The target was a DUF2147 domain-containing protein from Alphaproteobacteria.

Target sequence: MTKLALGFAPVLFFLASPALANDLHGTRWVTANGSGIIQIVACGTKTCGRIVGPGPRADRNAPTTDTKNPNPNLRSRSIVGLSILTGFTAQPDGKFTGGQIYDPTEGKTYRSEFRLKKDGKLEVKGCVGPICVGQTWTPAS

Starting nanobody sequence: QLQLVESGGGLVQAGGSMRLSCAASRNVDFPIVGWHRQAPGKQRELVAKIFMGAASYADSVKGRFTISRDNTKNTVYLQMNSLKVEDTAVYYCAALRGSDRLEYWGQGTQVTVSS

Predicted complex (target, then binder):
């Protein structure tokens, strides 16, 4: 009865990955004005975000290098691959805090925080002193 | 002396359009710029603001008003479409200067929407 050895049914692994709170690494986001696509990445023990390409509303005539940077030695670096979100720490409440956002169109860096909202969009804040302004980034398809 | 100067206000019929401009008298850094308005007998309210190329709006104007800025001209615009009598107000440009963290205001421009 060799067929009756079928009591060795293979263990079916249903890989249902639970949704992990604050697991944004590898995700891609369209910036609020649609100019860029940003990928969230690990940078040492911190969380960062880098430009991976133009967004759906990118200006076709926009510079491809970091021409507005206040440091002349950095102005020739490519926009694609540039880390614009840097130094973030994930918090238990789902916020990413303690980081900065760099705007290459102005050459300016601002204190920043971001979080995933309940609607699946990313709220990204930039701060000037005590005043913060939020933007909404949307999932890249 | 650093000044913000609004222009483009006036009288417009309901359903019409108008574009406001706000120009800085010197080329200085304003990371946050916006428009506020004060209707007769009401408190001043935020209408729109822009930071790092992204705009936000009061619910009452979403879909009708568009804020934009031209950094090469040190100018902020408010395009107002589908105007309503309720949009009648004095409109103020406001900007936060990065270097001193002080908020600067224009003198205001009157917008009157007639039925």
């Amino acid at each position: 009865m060799t067929k009756l050895a079928l009591g060795f049914a293979p263990v079916l692994f249903f890989l249902a990955s639970p949704a992990l709170a604050n697991d944004l690494h590898g995700t891609r986001w369209v910036t609020a004005n649609g100019s860029g696509i940003i990928q969230i990445v690990a940078c040492g023990t911190k969380t960062c975000g880098r430009i991976v390409g133009p967004g759906p509303r990118a200006d076709r005539n926009a510079p491809t290098t970091d021409t507005k940077n206040p440091n002349p030695n950095l102005r020739s670096r490519s926009i694609v691959g540039l880390s614009i979100l840097t130094g973030f720490t994930a918090q238990p409440d789902g916020k990413f805090t303690g980081g900065q956002i760099y705007d290459p169109t102005e050459g300016k860096t601002y204190r920043s925080e971001f979080r995933l909202k309940k609607d699946g969009k990313l709220e990204v804040k930039g701060c000037v002193g005590p005043i913060c302004v939020g933007q909404t980034w949307t999932p890249a398809s | 002396q650093l000044q913000l100067v609004e222009s483009g206000g006036g009288l417009v019929q309901a359903g019409g359009s108008m574009r406001l401009s706000c120009a800085a008298s010197r080329n200085v850094d304003f990371p946050i710029v916006g428009w506020h308005r004060q209707a007769p007998g009401k408190q001043r309210e935020l209408v729109a603001k822009i930071f790092m190329g992204a705009a936000s709006y009061a619910d009452s104007v979403k879909g009708r008003f568009t804020i934009s800025r031209d950094n090469t001209k040190n100018t902020v615009y408010l395009q107002m479409n589908s105007l309503k009598v309720e949009d009648t107000a004095v409109y103020y440009c406001a900007a936060l200067r990065g270097s001193d963290r002080l908020e600067y205001w224009g003198q205001g421009t009157q917008v009157t929407v007639s039925s």

All structures and outcomes here came from computational prediction, and none was checked by experiment.

The first mutant carried M52I in the binder's CDR2, where methionine lay against target residues I101, D103 and Y110. The swap was predicted to impair binding severely. Isoleucine left the nanobody without a reliable placement, so there were no new contacts to read. Both residues are hydrophobic, which suggested a problem of shape: isoleucine is shorter and branches close to the backbone.

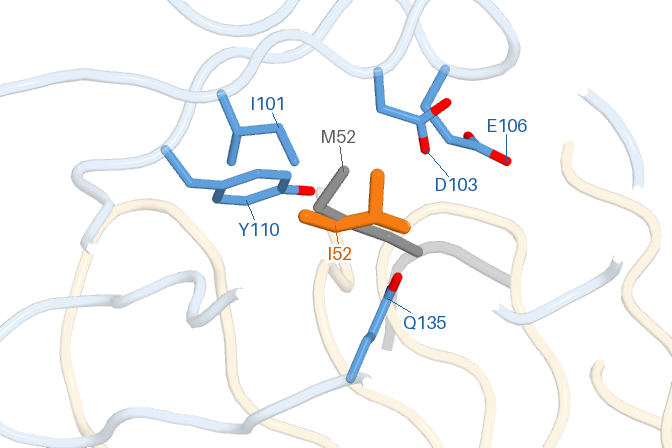
M52I beside target I101, D103 and Y110, with the old side chain in gray, the new one in orange and target residues in blue. Here and below, any dashes link polar atoms that lie close in one sampled model; the discussion ignores those that don't recur across predictions.

S56N changed a CDR2 serine that had no consistent contact with the target. Predicted binding improved, and this mutant became the incumbent, the design on which further swaps were made. The asparagine just brushed target V133 and G134. Its longer polar side chain may have reached the edge of that strand, although such light contact explained little of the gain.

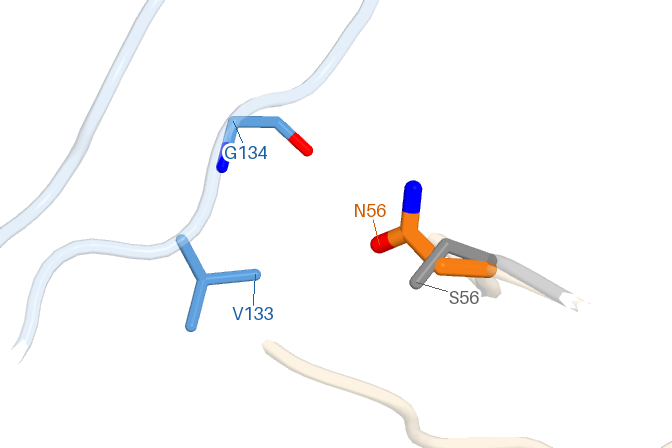
S56N with target V133 and G134.

In CDR3, G98A added a methyl group to a glycine that grazed target V128. This left predicted binding essentially unchanged, and the glycine stayed. Alanine made no lasting contact with the target, so the methyl seemed to be tolerated without contributing anything.

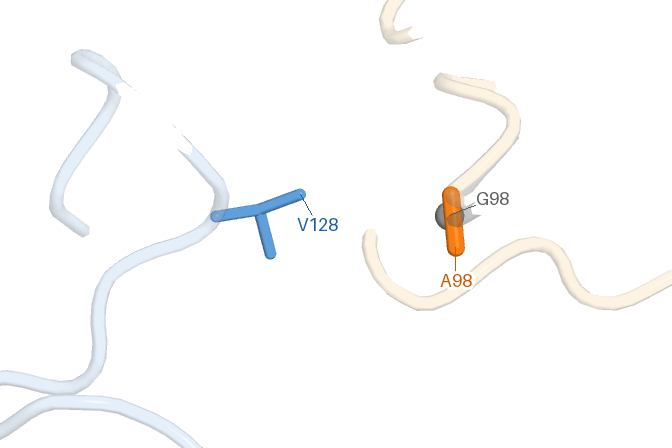
G98A near target V128.

F51H replaced a CDR2 phenylalanine that rested on target Y110, G126 and V133 and had a backbone hydrogen bond with Q135. A large loss of binding was predicted, and the complex could not be modelled with confidence. Histidine keeps a flat ring but is smaller and more polar, probably a poor match for this largely nonpolar patch.

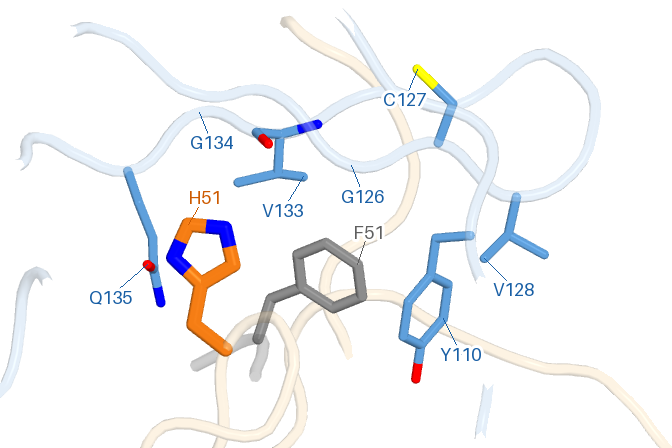
F51H among target Y110, G126, V133 and Q135.

M52L put leucine in place of the methionine, which in the incumbent touched target I101, D103 and Y110 and also had a backbone hydrogen bond with Q135. It was predicted to impair binding heavily. No dependable binding mode emerged. Leucine is close to methionine in size and hydrophobicity, so its forked end may have fitted badly where a slender chain had lain.

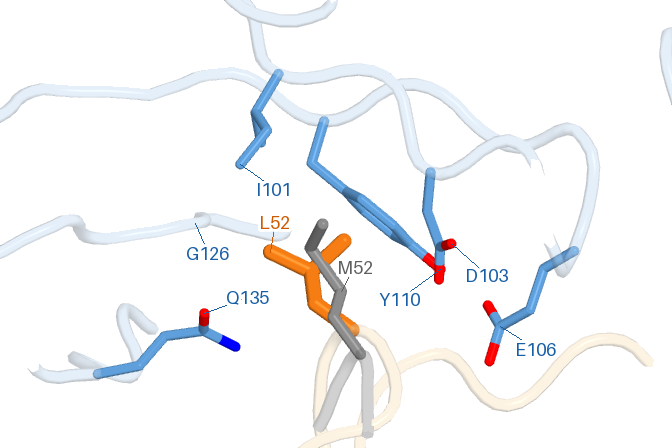
M52L with target I101, D103, Y110 and Q135.

D29R reversed a charge in CDR1. The aspartate had formed a salt bridge with target K108 in the starting design, though it only skimmed that lysine in the incumbent. Predicted binding fell sharply. The arginine made glancing contact with target E106, while the binder's R101 lost its contact with target G129. Placing a positive charge near K108 was the likely penalty.

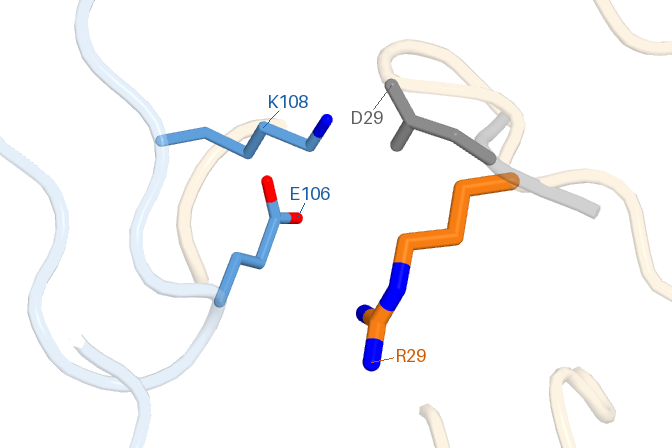
D29R alongside target E106 and K108.

Also in CDR1, P31L exchanged a proline that sat against target Y110 and V128. This swap was predicted to impair binding greatly, and the nanobody's position on the target became uncertain. Proline both restrains the backbone and offers a compact nonpolar surface, so leucine could have loosened the loop, crowded the contact, or both.

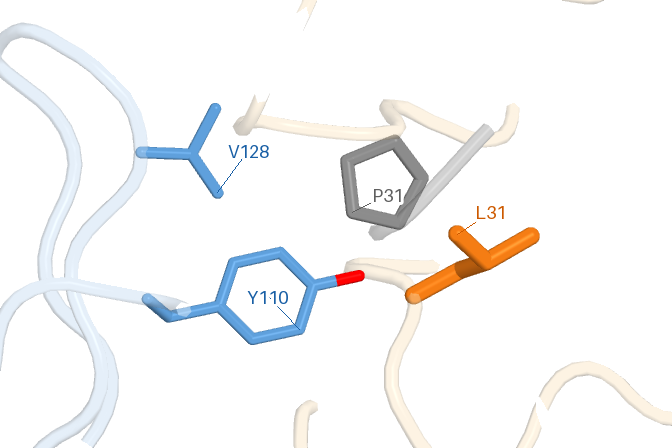
P31L next to target Y110 and V128.

M52F brought an aromatic ring to the site where methionine met target I101, D103, Y110 and Q135. The prediction was for much weaker binding. There was no trustworthy arrangement to inspect. A phenyl ring can pair well with a tyrosine, but here it was presumably too broad and rigid to follow the methionine's path.

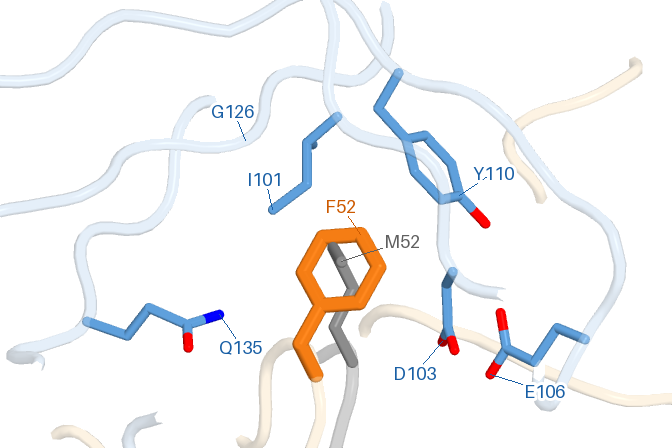
M52F amid target I101, D103, Y110 and Q135.

With M52R, a long, positively charged side chain replaced the same methionine beside target I101, D103 and Y110. Binding was predicted to suffer badly. The model gave no convincing complex, and hence no evidence of a salt bridge to D103. Arginine has length and flexibility, but burying its charged end against I101 and Y110 would probably be costly.

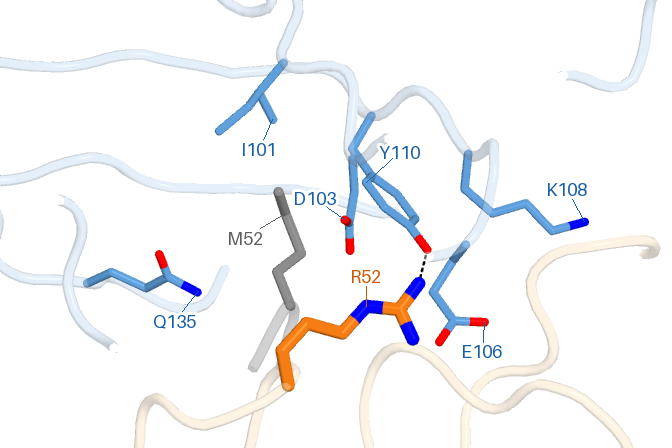
M52R with target I101, D103, E106 and Y110.

F51Y added a hydroxyl to the binder ring that covered target Y110, G126 and V133. The addition was predicted to impair binding drastically, leaving the new contacts unresolved. Taken with the histidine result, it suggested that this site favored a wholly nonpolar ring, with little room or no hydrogen-bonding partner for a polar group.

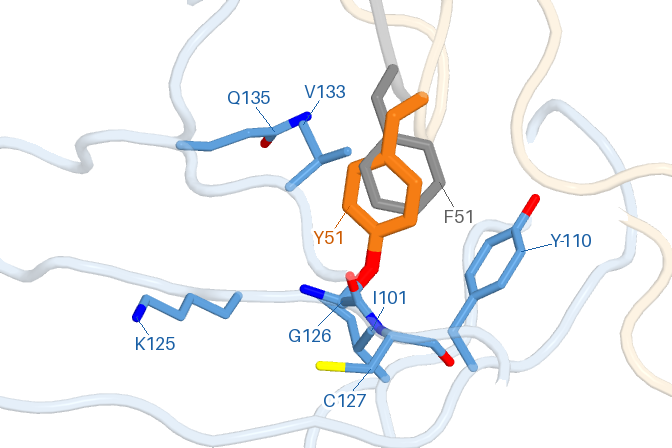
F51Y surrounded by target Y110, G126, V133 and Q135.

M52V shortened the side chain that reached target I101, D103 and Y110. Its predicted binding was far below the incumbent's, and no reliable pose was found. Valine branches near the backbone as isoleucine does and is shorter still, so it probably could not span those residues.

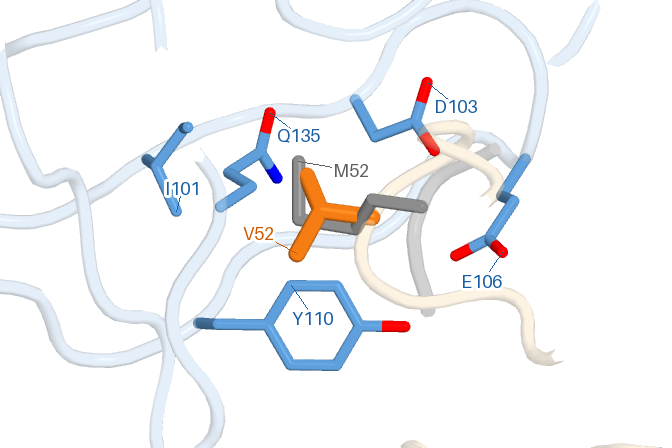
M52V near target I101, D103 and Y110.

G98V placed a branched side chain on the CDR3 glycine that lightly touched target V128. It was predicted to impair binding strongly. The valine did pack against V128, a reminder that an added contact need not help. Since alanine had been tolerated, the greater bulk or backbone preferences of valine may have strained the loop.

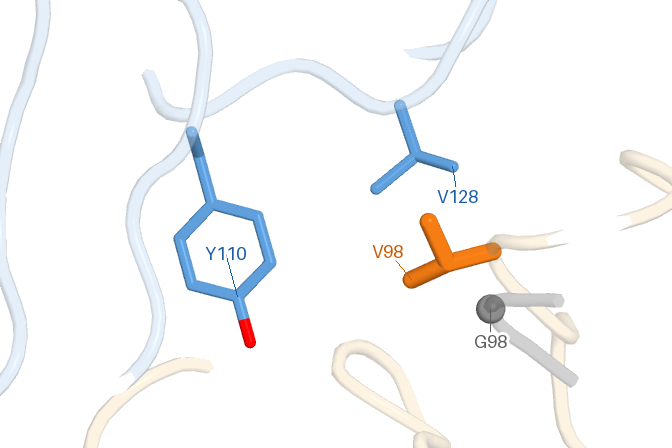
G98V with target Y110 and V128.

N56L traded the asparagine at the fringe of target V133 and G134 for a hydrophobic residue of similar size. Predicted binding dropped steeply, and the mutant could not be placed confidently. Despite the neighboring target valine, this position seemed to favor a polar group, perhaps because it remained partly exposed to water.

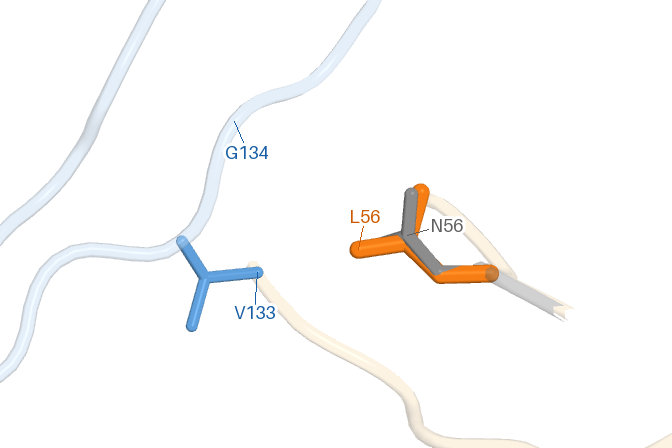
N56L, overlaid on the earlier design's pose, beside target V133 and G134.

M52N introduced a small amide where methionine contacted target I101, D103, Y110 and Q135. A severe impairment of binding was predicted, with no credible interface to examine. Asparagine might in principle hydrogen-bond to D103 or Q135, but it lacks the reach and nonpolar surface that methionine apparently supplied.

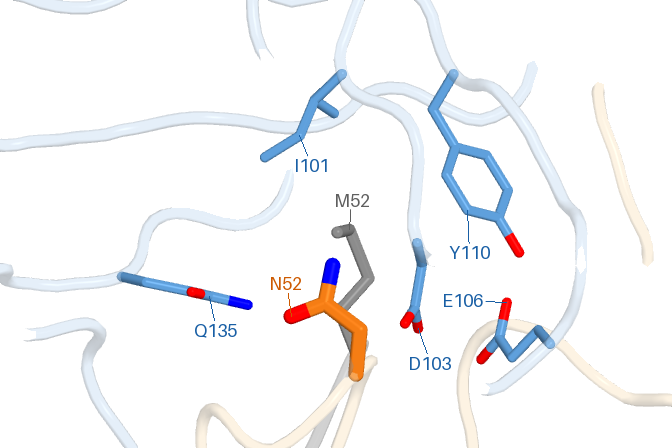
M52N, overlaid on the earlier design's pose, with target I101, D103, Y110 and Q135.

N56H put a polar ring in place of the asparagine that brushed target V133 and G134. This was predicted to impair binding, though less than leucine had. Histidine kept no regular contact with the target. Its polarity may have softened the loss, while its ring suited the strand edge less well than the smaller amide.

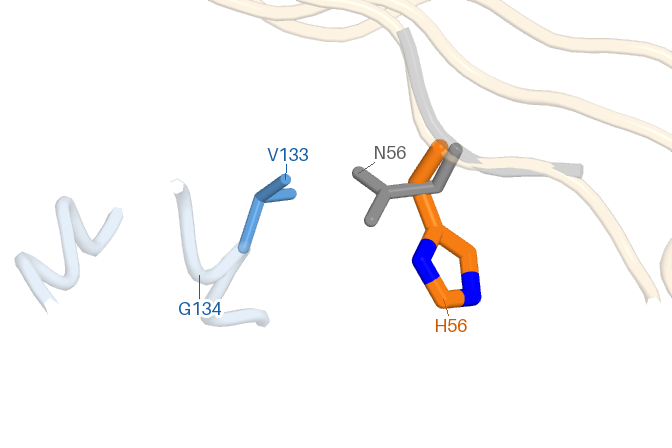
N56H near target V133 and G134.

D29W set a large aromatic residue where the CDR1 aspartate skimmed target K108. Predicted binding stayed about level, so the incumbent kept its aspartate. Tryptophan lay against target E106 and K108; elsewhere, binder F51 gained contact with target V128 and binder R101 lost contact with target G129. These changes may have cancelled out. A negative charge thus seemed dispensable here, consistent with arginine's positive charge having been the trouble.

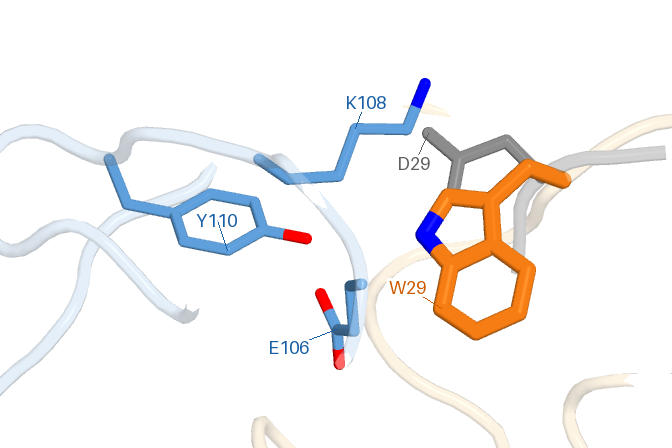
D29W with target E106, K108 and Y110.

L96V trimmed a CDR3 leucine that leaned on target V128 and I131. The swap was predicted to improve binding, and it joined S56N in the new incumbent. Valine touched the same target residues, so the contacts did not explain the gain. Possibly the shorter side chain let the loop settle more comfortably on this hydrophobic surface.

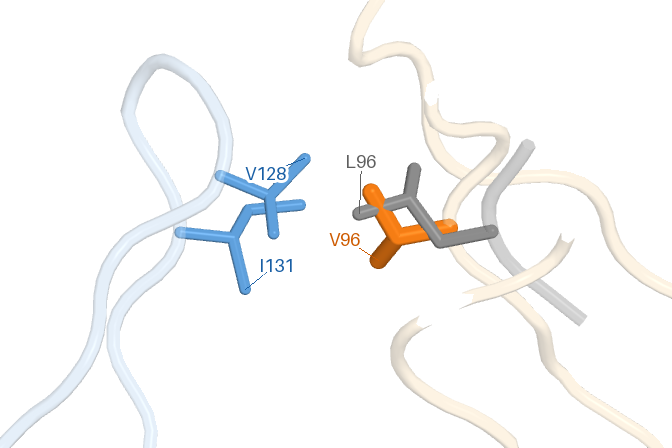
L96V beside target V128 and I131.

R101Y replaced a CDR3 arginine that lay along target V128 and G129. Predicted binding improved, and the swap was kept. Tyrosine preserved those contacts and extended to target P130, while binder F51 picked up target V128 and gave up its backbone hydrogen bond with Q135. Aromatic rings often sit well against proline and the exposed backbone of glycine, which plausibly made tyrosine the better partner for this turn.

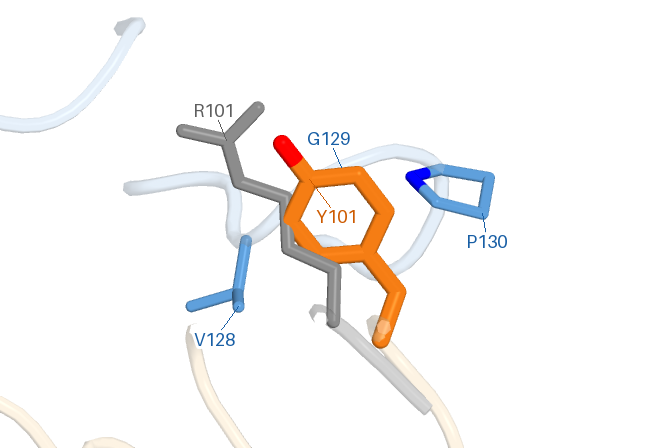
R101Y with target V128, G129 and P130.

The best design overall carried S56N, L96V and R101Y. Its interface was modelled with confidence, and it was predicted to bind far better than the starting nanobody.

Final sequence: QLQLVESGGGLVQAGGSMRLSCAASRNVDFPIVGWHRQAPGKQRELVAKIFMGAANYADSVKGRFTISRDNTKNTVYLQMNSLKVEDTAVYYCAAVRGSDYLEYWGQGTQVTVSS

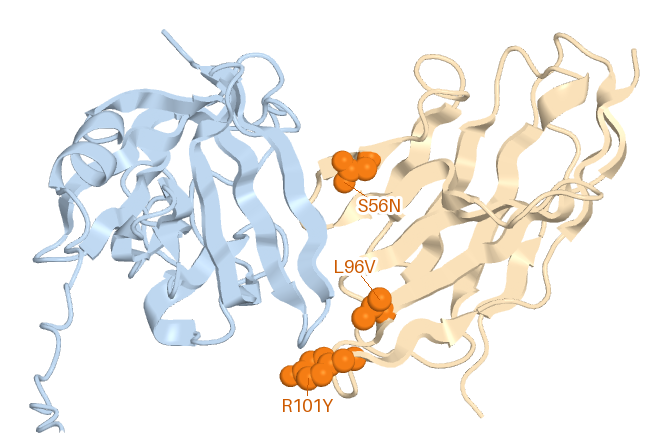
The whole final complex, with the target in pale blue, the binder in pale orange and the side chains that differ from the start as orange spheres.

Taken together, the predictions favored a binder that covered the target's Y110, V128, I131 and V133 with closely fitting nonpolar side chains. In the binder's CDR2, that meant phenylalanine at 51 and a slender, flexible methionine at 52, reaching toward target I101 and D103. In CDR1, it meant proline at 31. Every replacement tried at these positions greatly impaired predicted binding, even the conservative ones. Binder I32, K49 and A54 added packing, and G53 had a backbone hydrogen bond with target N33, but none of these was varied.

Around that core, the predictions favored a compact valine at binder position 96 against target I131, a tyrosine at 101 over the target's G129 and P130, and a modestly sized polar asparagine at 56. Binder position 29 accepted either tryptophan or aspartate, the latter forming a salt bridge with target K108 in the final design, and position 98 accepted glycine or alanine. The things to avoid, by these predictions, were a positive charge at 29, a polar ring at 51, branched, aromatic or polar side chains at 52, leucine or histidine at 56, and branched bulk at 98.